Engineer: What sort of surface does this minibinder cover on its target, a bacterial protein of the polyketide cyclase / dehydrase and lipid transport family?

Analyst: Mostly a helical stretch of nonpolar side chains bordered by arginines, with neighbouring loops and strands. The binder's first and third helices lie against it. Every structure and binding change here is computed rather than measured.

Engineer: The target's sequence is: MIRTPWTRTPAGARRARRPRQFRRVTTTGPAAVDVAWARYADLRLWPRWAPQIRAVEAPRRRLRAGLRGVVHAPLGLRVPFVVEEVDDAARTWRWTVRVAGTAVSMTHDLTATPRGTRAGLTVHGPAVVALAYRLPARVALRRLCRAHL

The starting binder's is: DDDDDDRDDDRDDLDVLAEFGAMYLSIVIVLSALDIKNSKLRDKLHKELMKAAKKLIKAADDGDSEEIEEIMEDAMDRAEDIVEKYLKKKDQ

A model of the two together, with the target as the first chain:
């Protein structure tokens, strides 16, 4: 009888996945904070600054808590979403999307700066998603904060 | 009889596929949005993707699932740096 200890793991433990992660992206740009906020608030503008969004299917164009819709992403991917919270005064909002049955939560924040806006995005979800989304998110936040779309 | 569990190898292969696919999709989205004609940006990002793929395959062969996630993290950090430097140059 031959046994290989390094390949024997307890049932269940050997299939443990990395915990869900929080990953954050920030950028700055010259847009005034109210201009950047308006770009979040109008769903028709999302494809203009977010490279991961080709179109948005929703019953309303104004961002609000409880809004449900579908983001049309590249490669024909359809990503259902729900807007969880919108705080116009704090310039924060949070939404949840579903990717392959798994929820990914994203919290957006804007802060006025002397030269424009600092935009932040915090992603909470599976490790692979939280890590990989940082790349298109950085481009999106940079575009969100441009002087002009 | 050898009671090695081939399922650990299959899991690592699935993790590699997921990590490579996520990085690949992220890079494709960025290139499509920024400047697909910029061969220097494309070549730098492609090089990072291929470096990561080689490391991911080796980590899966070694059965080191924690290393798989570390490889992805490092590769995405380098890709972000490449894109950030490109964006700063374009603003000039």
């Amino acid at each position: 009888m031959i046994r290989t200890p390094w390949t024997r793991t307890p049932a269940g433990a050997r299939r443990a996945r990395r915990p869900r992660q929080f990953r954050r992206v920030t950028t700055t740009g010259p847009a005034a904070v109210d201009v950047a906020w308006a770009r979040y608030a109008d769903l028709r503008l999302w494809p203009r600054w977010a490279p991961q969004i080709r179109a948005v299917e929703a019953p309303r164009r104004r961002l609000r808590a409880g809004l449900r819709g579908v983001v049309h992403a590249p490669l024909g991917l359809r990503v259902p979403f729900v807007v969880e919270e919108v705080d116009d005064a704090a310039r924060t909002w949070r939404w949840t999307v579903r990717v392959a049955g798994t929820a990914v939560s994203m919290t957006h924040d804007l802060t006025a700066t002397p030269r424009g806006t600092r935009a932040g995005l915090t992603v909470h979800g599976p490790a692979v998603v939280a890590l990989a989304y940082r790349l298109p998110a950085r481009v999106a936040l940079r575009r969100l904060c441009r002087a002009h779309l | 009889d050898d009671d090695d569990d081939d399922r650990d190898d299959d899991r690592d292969d699935l993790d590699v596929l997921a990590e490579f696919g996520a990085m690949y999709l992220s890079i494709v989205i960025v290139l499509s949005a920024l400047d697909i004609k910029n061969s220097k940006l494309r070549d730098k990002l492609h090089k990072e993707l291929m470096k990561a793929a080689k490391k991911l395959i080796k980590a899966a062969d070694d059965g080191d699932s924690e290393e798989i996630e570390e490889i992805m993290e490092d590769a995405m950090d380098r890709a972000e740096d490449i894109v950030e430097k490109y964006l700063k140059k374009k603003d000039q």

Each step alters the template, meaning the best design so far. The first swaps are Glu19 to Ser in helix 1, and Glu84 to Leu and Asp91 to Glu in helix 3. Would they improve our hit?

Analyst: Glu19 rests on target Val128, Glu84 grazes target Arg138, and Asp91 forms a salt bridge with target Arg142. Yes, a predicted improvement, and this becomes the template. The binder shifts, Ser19 only brushes Val128, Leu84 lies against Arg138, and Glu91 keeps the bridge. Leucine may suit the arginine's hydrocarbon stem, though no swap is isolated.

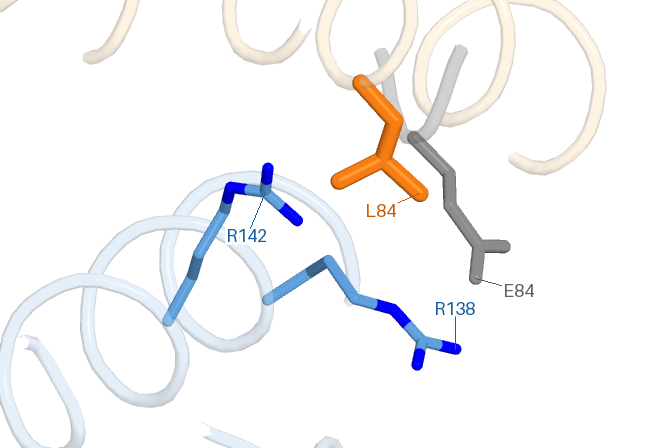
Glu84 to Leu beside target Arg138 and Arg142, with the old side chain gray, the new one orange and target residues blue. Here and below, any dashes link polar atoms that lie close in one sampled model; the text follows the consensus of the predictions, so the two can differ.

Engineer: With Ala18 to Asp, Asp64 to Ser and Leu84 to Gly, is it predicted to bind more tightly or more loosely?

Analyst: Ala18 in helix 1 skims target Val128, loop residue Asp64 has no lasting partner, and Leu84 meets target Arg138. Neither; it is predicted to bind about as well, so the template stays. The pose moves, Asp18 still skims Val128, and Gly84 loses contact. Leucine's packing therefore looks dispensable.

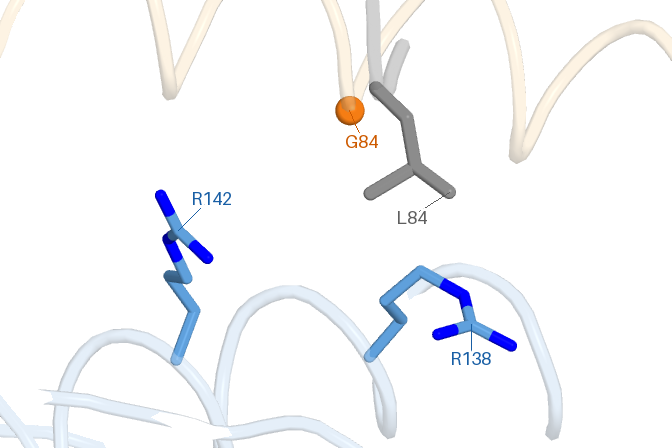
Leu84 to Gly near target Arg138 and Arg142.

Engineer: Is it expected to bind less well with Ala79 to Tyr, Glu80 to Lys and Leu84 to Asp, all in helix 3?

Analyst: Ala79 brushes target Leu135, Glu80 pairs with target Arg134 and Arg138, and Leu84 leans on the latter. Yes, far less well in the prediction. No reliable placement emerges, so new contacts are unknown. Lysine facing arginines could be repelled, but the other swaps may matter too.

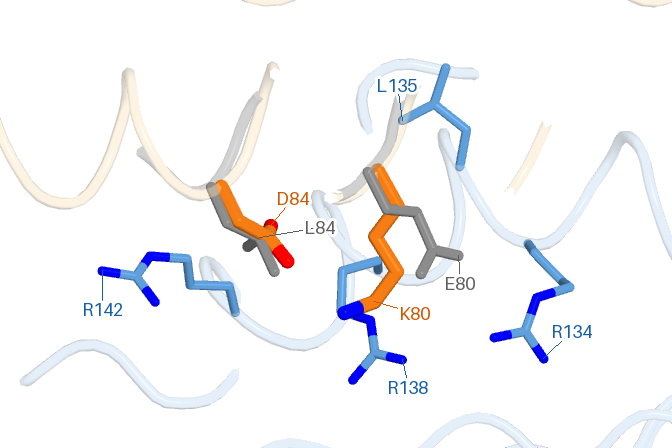
Glu80 to Lys and Leu84 to Asp, overlaid on the earlier pose, near target Arg134 and Arg138.

Engineer: Is a variant with Leu34 to Ala, Glu66 to Asn and Glu69 to Lys better, worse or the same?

Analyst: Leu34 in helix 1 grazes target Val139 and Arg143. Both glutamates, in helix 3, bridge to target Arg18, and Glu69 also meets target Ala127. Far worse, as modelled. Ala34 skims target Pro51 and Arg143, Asn66 has no steady partner, and Lys69 sits near target Arg20. Trading attraction for repulsion plausibly contributes.

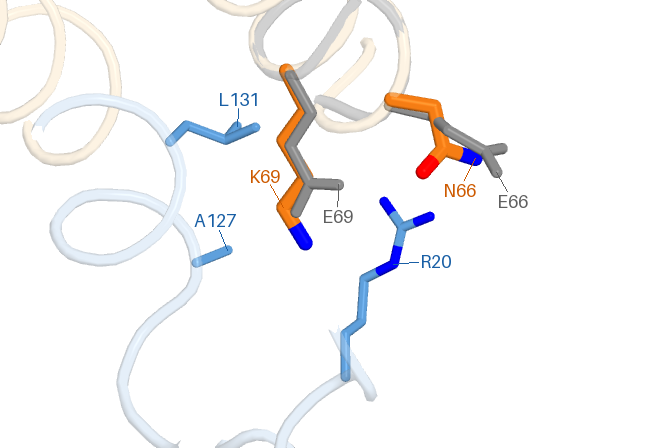
Glu69 to Lys and Glu66 to Asn near target Arg20, Ala127 and Leu131, with the old binder overlaid on the new pose.

Engineer: With Leu87 to Lys alone, is modelled binding tightened or loosened?

Analyst: Leu87, late in helix 3, lies against target Arg142. Greatly loosened, by the look of the prediction. The binder has no dependable pose, probably because a positive charge replaces a nonpolar group beside an arginine.

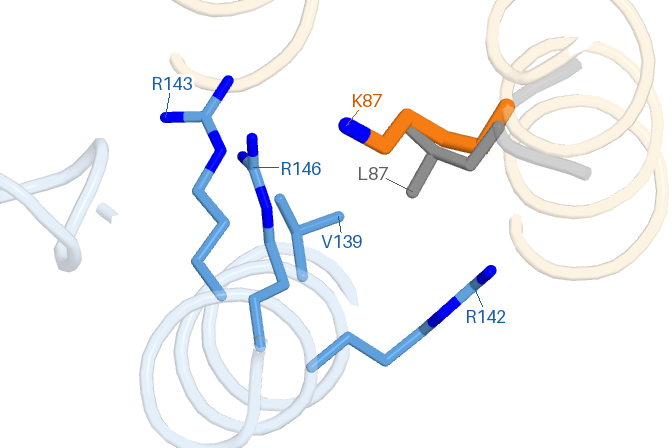
Leu87 to Lys among target Val139, Arg142, Arg143 and Arg146.

Engineer: Would Ala33 to Asp make the binder better?

Analyst: Ala33 in helix 1 touches target Pro51, and its backbone hydrogen-bonds to target Arg143. Probably, yes: predicted binding improves, and this becomes the template. The binder shifts, and Asp33 keeps the proline contact while forming a salt bridge with Arg143. That charge pairing is the likely benefit.

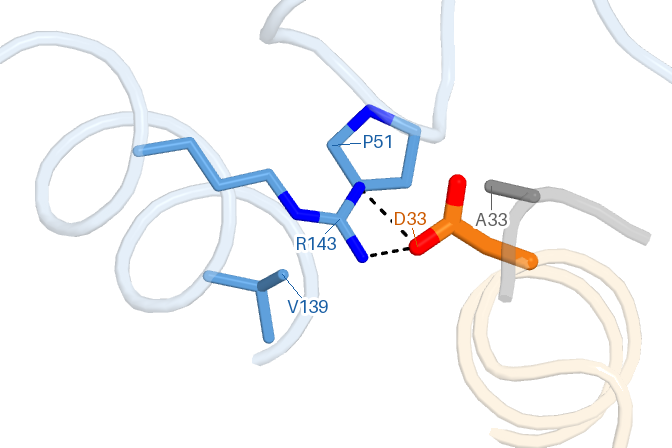
Ala33 to Asp beside target Pro51, Val139 and Arg143.

Engineer: Would Glu73 to Asp, Asp74 to Asn and Asp77 to Glu improve on that?

Analyst: In helix 3, Glu73 rests on target Phe22 and Leu131, Asp74 has no stable contact, and Asp77 bridges to target Arg134. No, the computed change is lateral, and the template stays. Asp73 touches Leu131 and pairs with target Arg23 and Arg134, while Glu77 only grazes Arg134. One acid seems to take over from another.

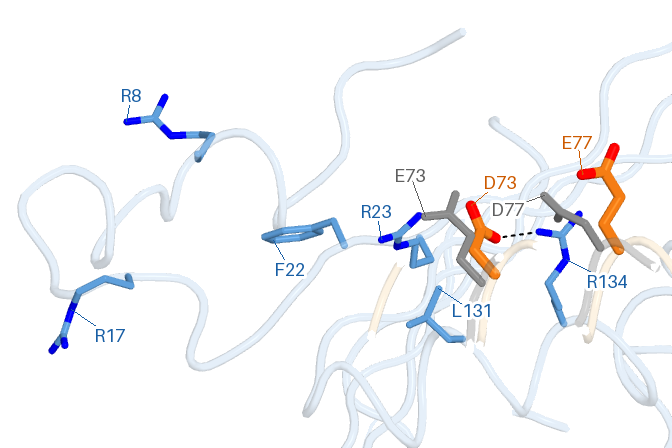
Glu73 to Asp and Asp77 to Glu near target Phe22, Arg23, Leu131 and Arg134.

Engineer: Do Ile29 to Asn, Asp33 to Ser and Leu87 to Thr give a tighter or looser predicted hold?

Analyst: Ile29 in helix 1 nestles against target Pro51, Gln52 and Pro74. Asp33 engages target Pro51 and Arg143, and Leu87 target Arg142. Much looser, the model predicts, with no trustworthy placement. Polar replacements may spoil the nonpolar packing on both helices.

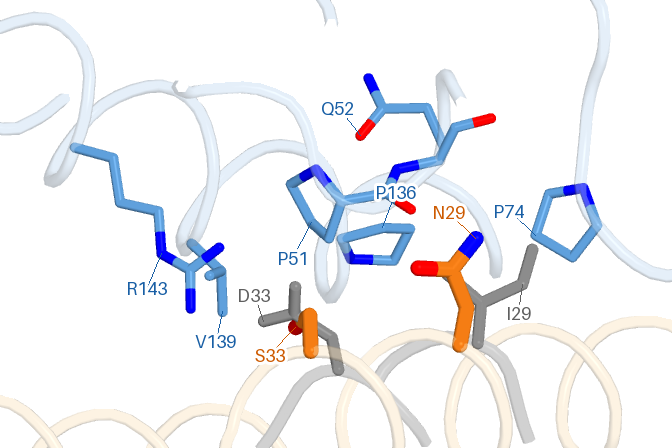
Ile29 to Asn and Asp33 to Ser near target Pro51, Gln52, Pro74 and Arg143.

Engineer: Is it predicted to bind less well with Ile27 to Leu, Ile29 to Val and Asp33 to Glu?

Analyst: Ile27 brushes target Leu135, Ile29 meets target Pro51, Gln52 and Pro74, and Asp33 bridges to target Arg143. Yes, computed binding is far weaker, and the pose is uncertain. Each swap preserves chemical character, which suggests that shape and length matter along helix 1.

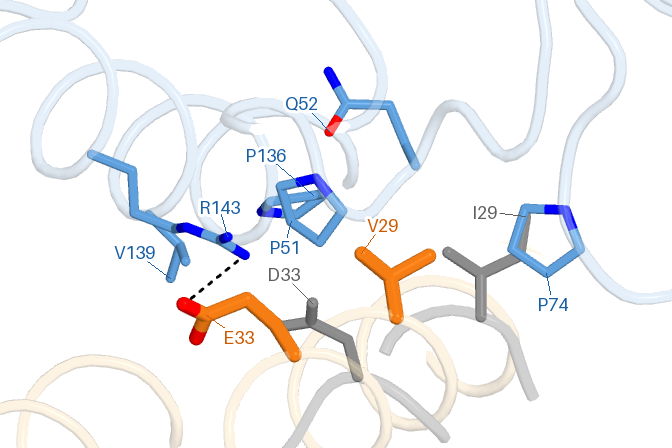
Ile29 to Val and Asp33 to Glu near target Pro51, Gln52, Pro74 and Arg143.

Engineer: Better, worse or the same with Ser19 to Trp, Val30 to Tyr and Glu80 to Trp?

Analyst: Ser19 skims target Val128, and Val30 in helix 1 sits on target Leu135, Pro136 and Val139. Glu80 touches Leu135 and pairs with target Arg134 and Arg138. Far worse by prediction, without a settled pose. The large rings may not fit, particularly in the small valine's place.

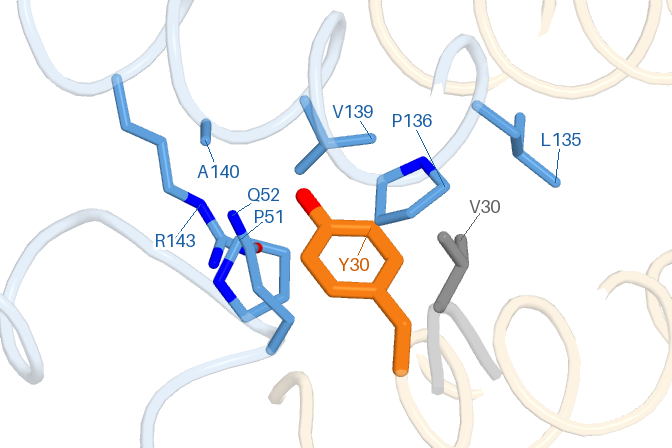
Val30 to Tyr, overlaid on the earlier pose, near target Leu135, Pro136 and Val139.

Engineer: Do Ile29 to Lys, Ala79 to Gly and Leu84 to Ile tighten or loosen predicted binding?

Analyst: Ile29 contacts target Pro51, Gln52 and Pro74, Ala79 target Leu135, and Leu84 target Arg138. Modelled binding loosens sharply, leaving no reliable contacts to read. Lysine may be poorly accommodated against the prolines, and glycine may destabilize helix 3.

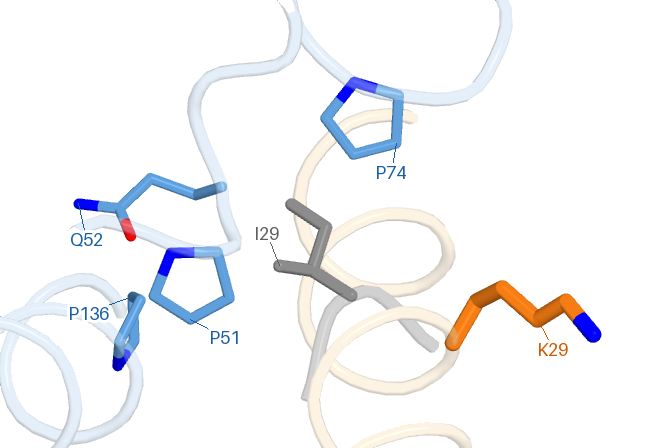
Ile29 to Lys beside target Pro51, Gln52, Pro74 and Pro136.

Engineer: Would Ser19 to Asn, Glu73 to Arg and Met76 to Gln make it better?

Analyst: Ser19 grazes target Val128, Glu73 lies on target Phe22 and Leu131, and Met76 in helix 3 on target Ala132. Probably not; the prediction looks far worse. Asn19 meets Val128, Arg73 Leu131, and Gln76 both Leu131 and Ala132. However, binder Ser26 and Met72 lose packing, and Asp77 loses its bridge to target Arg134. Added positive charge, or a polar amide on a greasy patch, could be responsible.

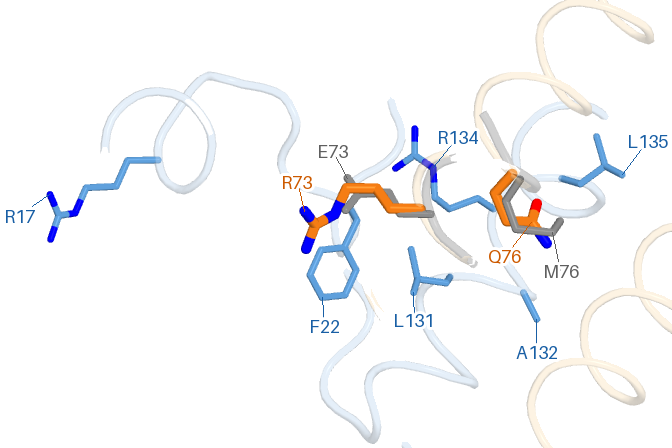
Glu73 to Arg and Met76 to Gln near target Phe22, Leu131, Ala132 and Arg134.

Engineer: Would adopting Met23 to Phe, Leu34 to Lys and Glu69 to Gln improve our hit?

Analyst: Met23 in helix 1 skims target Ala132, Leu34 brushes target Arg143, and Glu69 rests on target Ala127. No, a large predicted setback. In a shifted pose, Phe23 still skims Ala132, Lys34 has no steady partner, and Gln69 grazes target Arg18, Gln21 and Arg23. Binder Asp33 loses target Pro51 and Arg143, perhaps because the neighbouring lysine repels that arginine.

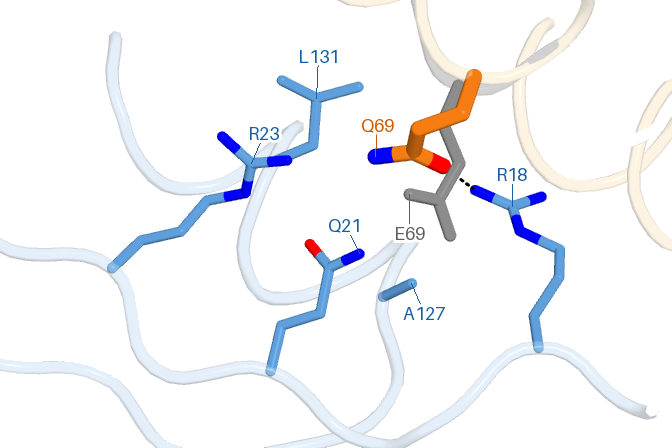
Glu69 to Gln near target Arg18, Gln21, Arg23 and Ala127, with the old binder overlaid on the new pose.

Engineer: Is the expected hold tighter or looser with Glu73 to Met, Met76 to Val and Leu84 to Ile?

Analyst: Glu73 meets target Phe22 and Leu131, Met76 target Ala132, and Leu84 target Arg138. Much looser binding is predicted, with no convincing placement. Valine and isoleucine branch close to the backbone, so they may fit poorly or weaken the helix. Losing the acid could also count.

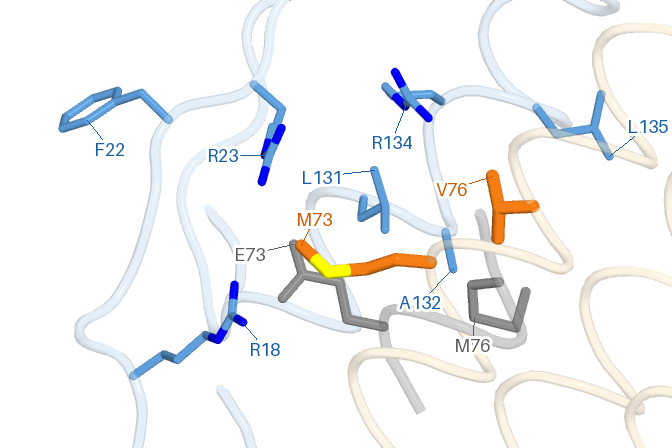
Glu73 to Met and Met76 to Val near target Phe22, Leu131 and Ala132.

Engineer: Is the Leu87 to Gln variant predicted to bind less well than the template?

Analyst: Leu87 still leans on target Arg142. Yes, less well, as computed. Gln87 only brushes target Val139, Arg142 and Arg143, although binder Glu80 gains packing against target Arg138. Since neutral glutamine loses ground as lysine does, leucine's nonpolar bulk probably matters in itself.

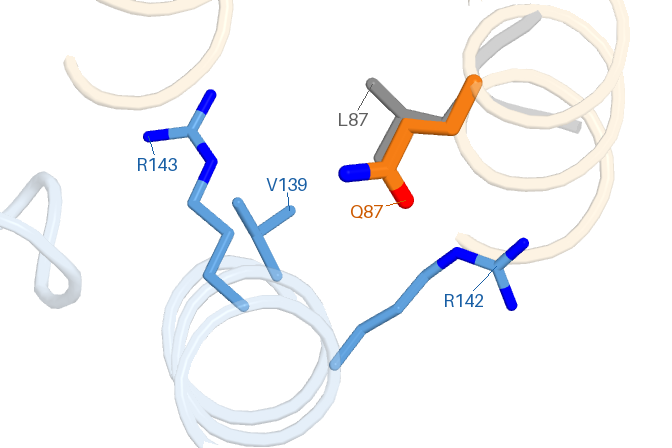
Leu87 to Gln near target Val139, Arg142 and Arg143, with the old binder overlaid on the new pose.

Engineer: Is a step with Asp15 to Leu, Asp33 to Gly and Glu80 to Ile better, worse or the same?

Analyst: Asp15 in helix 1 has no steady partner. Asp33 touches target Pro51 and bridges to Arg143, while Glu80 touches target Leu135 and bridges to Arg134 and Arg138. Better, by prediction, and this becomes the template. Leu15 grazes target Val128, Gly33 skims target Pro51, Arg54 and Pro74, and Ile80 lies across Arg134, Leu135 and Arg138. Binder Ser32 gains hydrogen bonding to Arg54 and Ile27 settles on Leu135, though Ser26, Ile29 and Val30 shed some packing. The new contacts may outweigh the lost salt bridges, but no single swap can take credit.

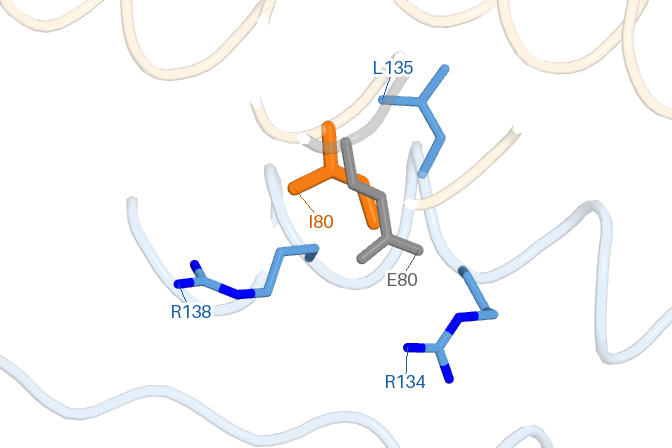
Glu80 to Ile beside target Arg134, Leu135 and Arg138.

Engineer: With Leu34 to Met, Ala79 to Phe and Leu84 to Lys, is predicted binding tightened or loosened?

Analyst: Leu34 now rests on target Pro51 and Arg143, Ala79 grazes target Leu135, and Leu84 covers target Arg138 and Val139. Greatly loosened in the model, with the pose unresolved. Lysine beside arginine is a suspect, as is crowding by the ring at 79.

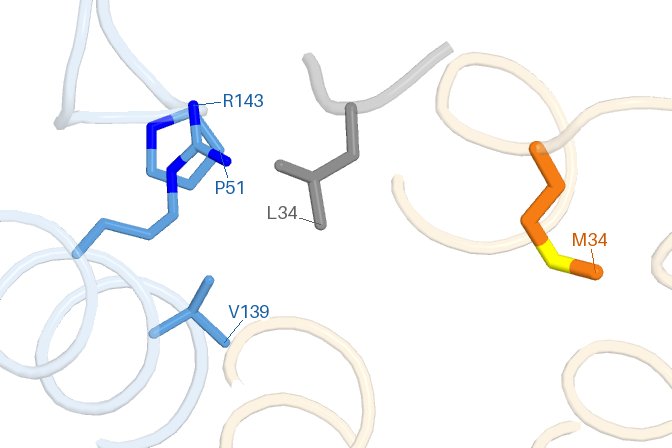
Leu34 to Met, overlaid on the earlier pose, near target Pro51, Val139 and Arg143.

Engineer: Would Asp5 to Lys, Met72 to Phe and Lys88 to Asp make the binder better?

Analyst: Asp5 in helix 1 makes no lasting contact. In helix 3, Met72 sits on target Val128 and Leu131, and Lys88 brushes target Arg142. Probably not; predicted binding looks unchanged, and the template stays. Lys5 remains unengaged, Phe72 also reaches target Ala132, and Asp88 bridges to Arg142. Packing lost by binder Ile27 and Glu69 may offset those gains.

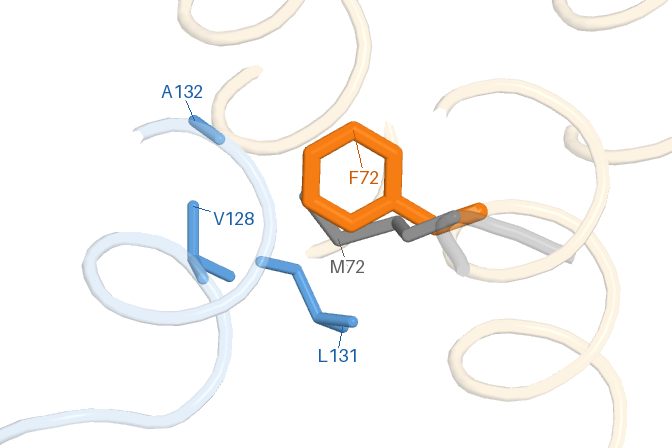
Met72 to Phe beside target Val128, Leu131 and Ala132.

Engineer: Which design comes out best overall?

Analyst: This one: DDDDDDRDDDRDDLLVLASFGAMYLSIVIVLSGLDIKNSKLRDKLHKELMKAAKKLIKAADDGDSEEIEEIMEDAMDRAIDIVLKYLKKKEQ

It carries Asp15 to Leu, Glu19 to Ser, Ala33 to Gly by way of Asp, Glu80 to Ile, Glu84 to Leu and Asp91 to Glu. Its predicted binding is far better than the starting binder's, and its interface is modelled with confidence.

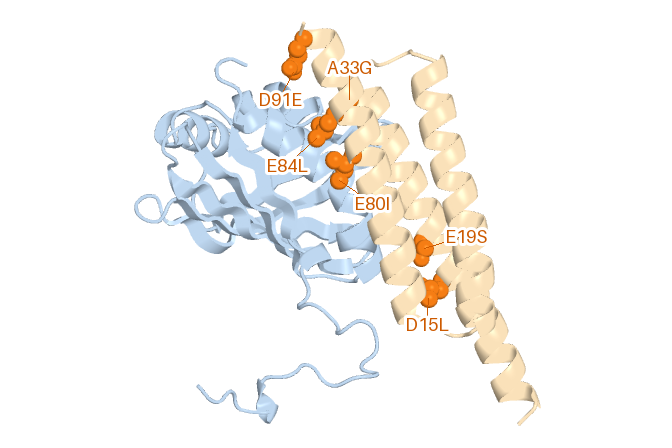
The whole final complex, with the target pale blue, the binder pale orange and side chains that differ from the start as orange spheres.

Engineer: So what does this target want from a binder?

Analyst: The predictions favor closely fitted nonpolar side chains with acids around them. On binder helix 1, that means Ile29 against target Gln52 and Pro74, Ile27 and Val30 at target Leu135, and Leu34 at target Pro51 and Arg143. Binder Ser26 and Ser32 add hydrogen bonds. At position 33, aspartate beats alanine, yet the best design has glycine, so that salt bridge appears optional.

On helix 3, they favor Met72 and Met76 over target Val128, Leu131 and Ala132, with phenylalanine apparently tolerated at 72. Binder Ile80, Val83 and Leu84 cover target Leu135, Val139 and the nearby arginines, which can be packing partners as well as charges. Single swaps support keeping leucine at 87. Binder Glu66, Asp77 and Glu91 pair with target Arg17, Arg134 and Arg142 respectively, while Glu69 and Glu73 lie against target Phe22 and Leu131.

They disfavor lysine or glutamine at binder position 87. Less certainly, because those swaps come in groups, they also disfavor positive charge at 34, 69, 73, 80 or 84, large rings at 30 or 79, and replacing Ile29 or Met76.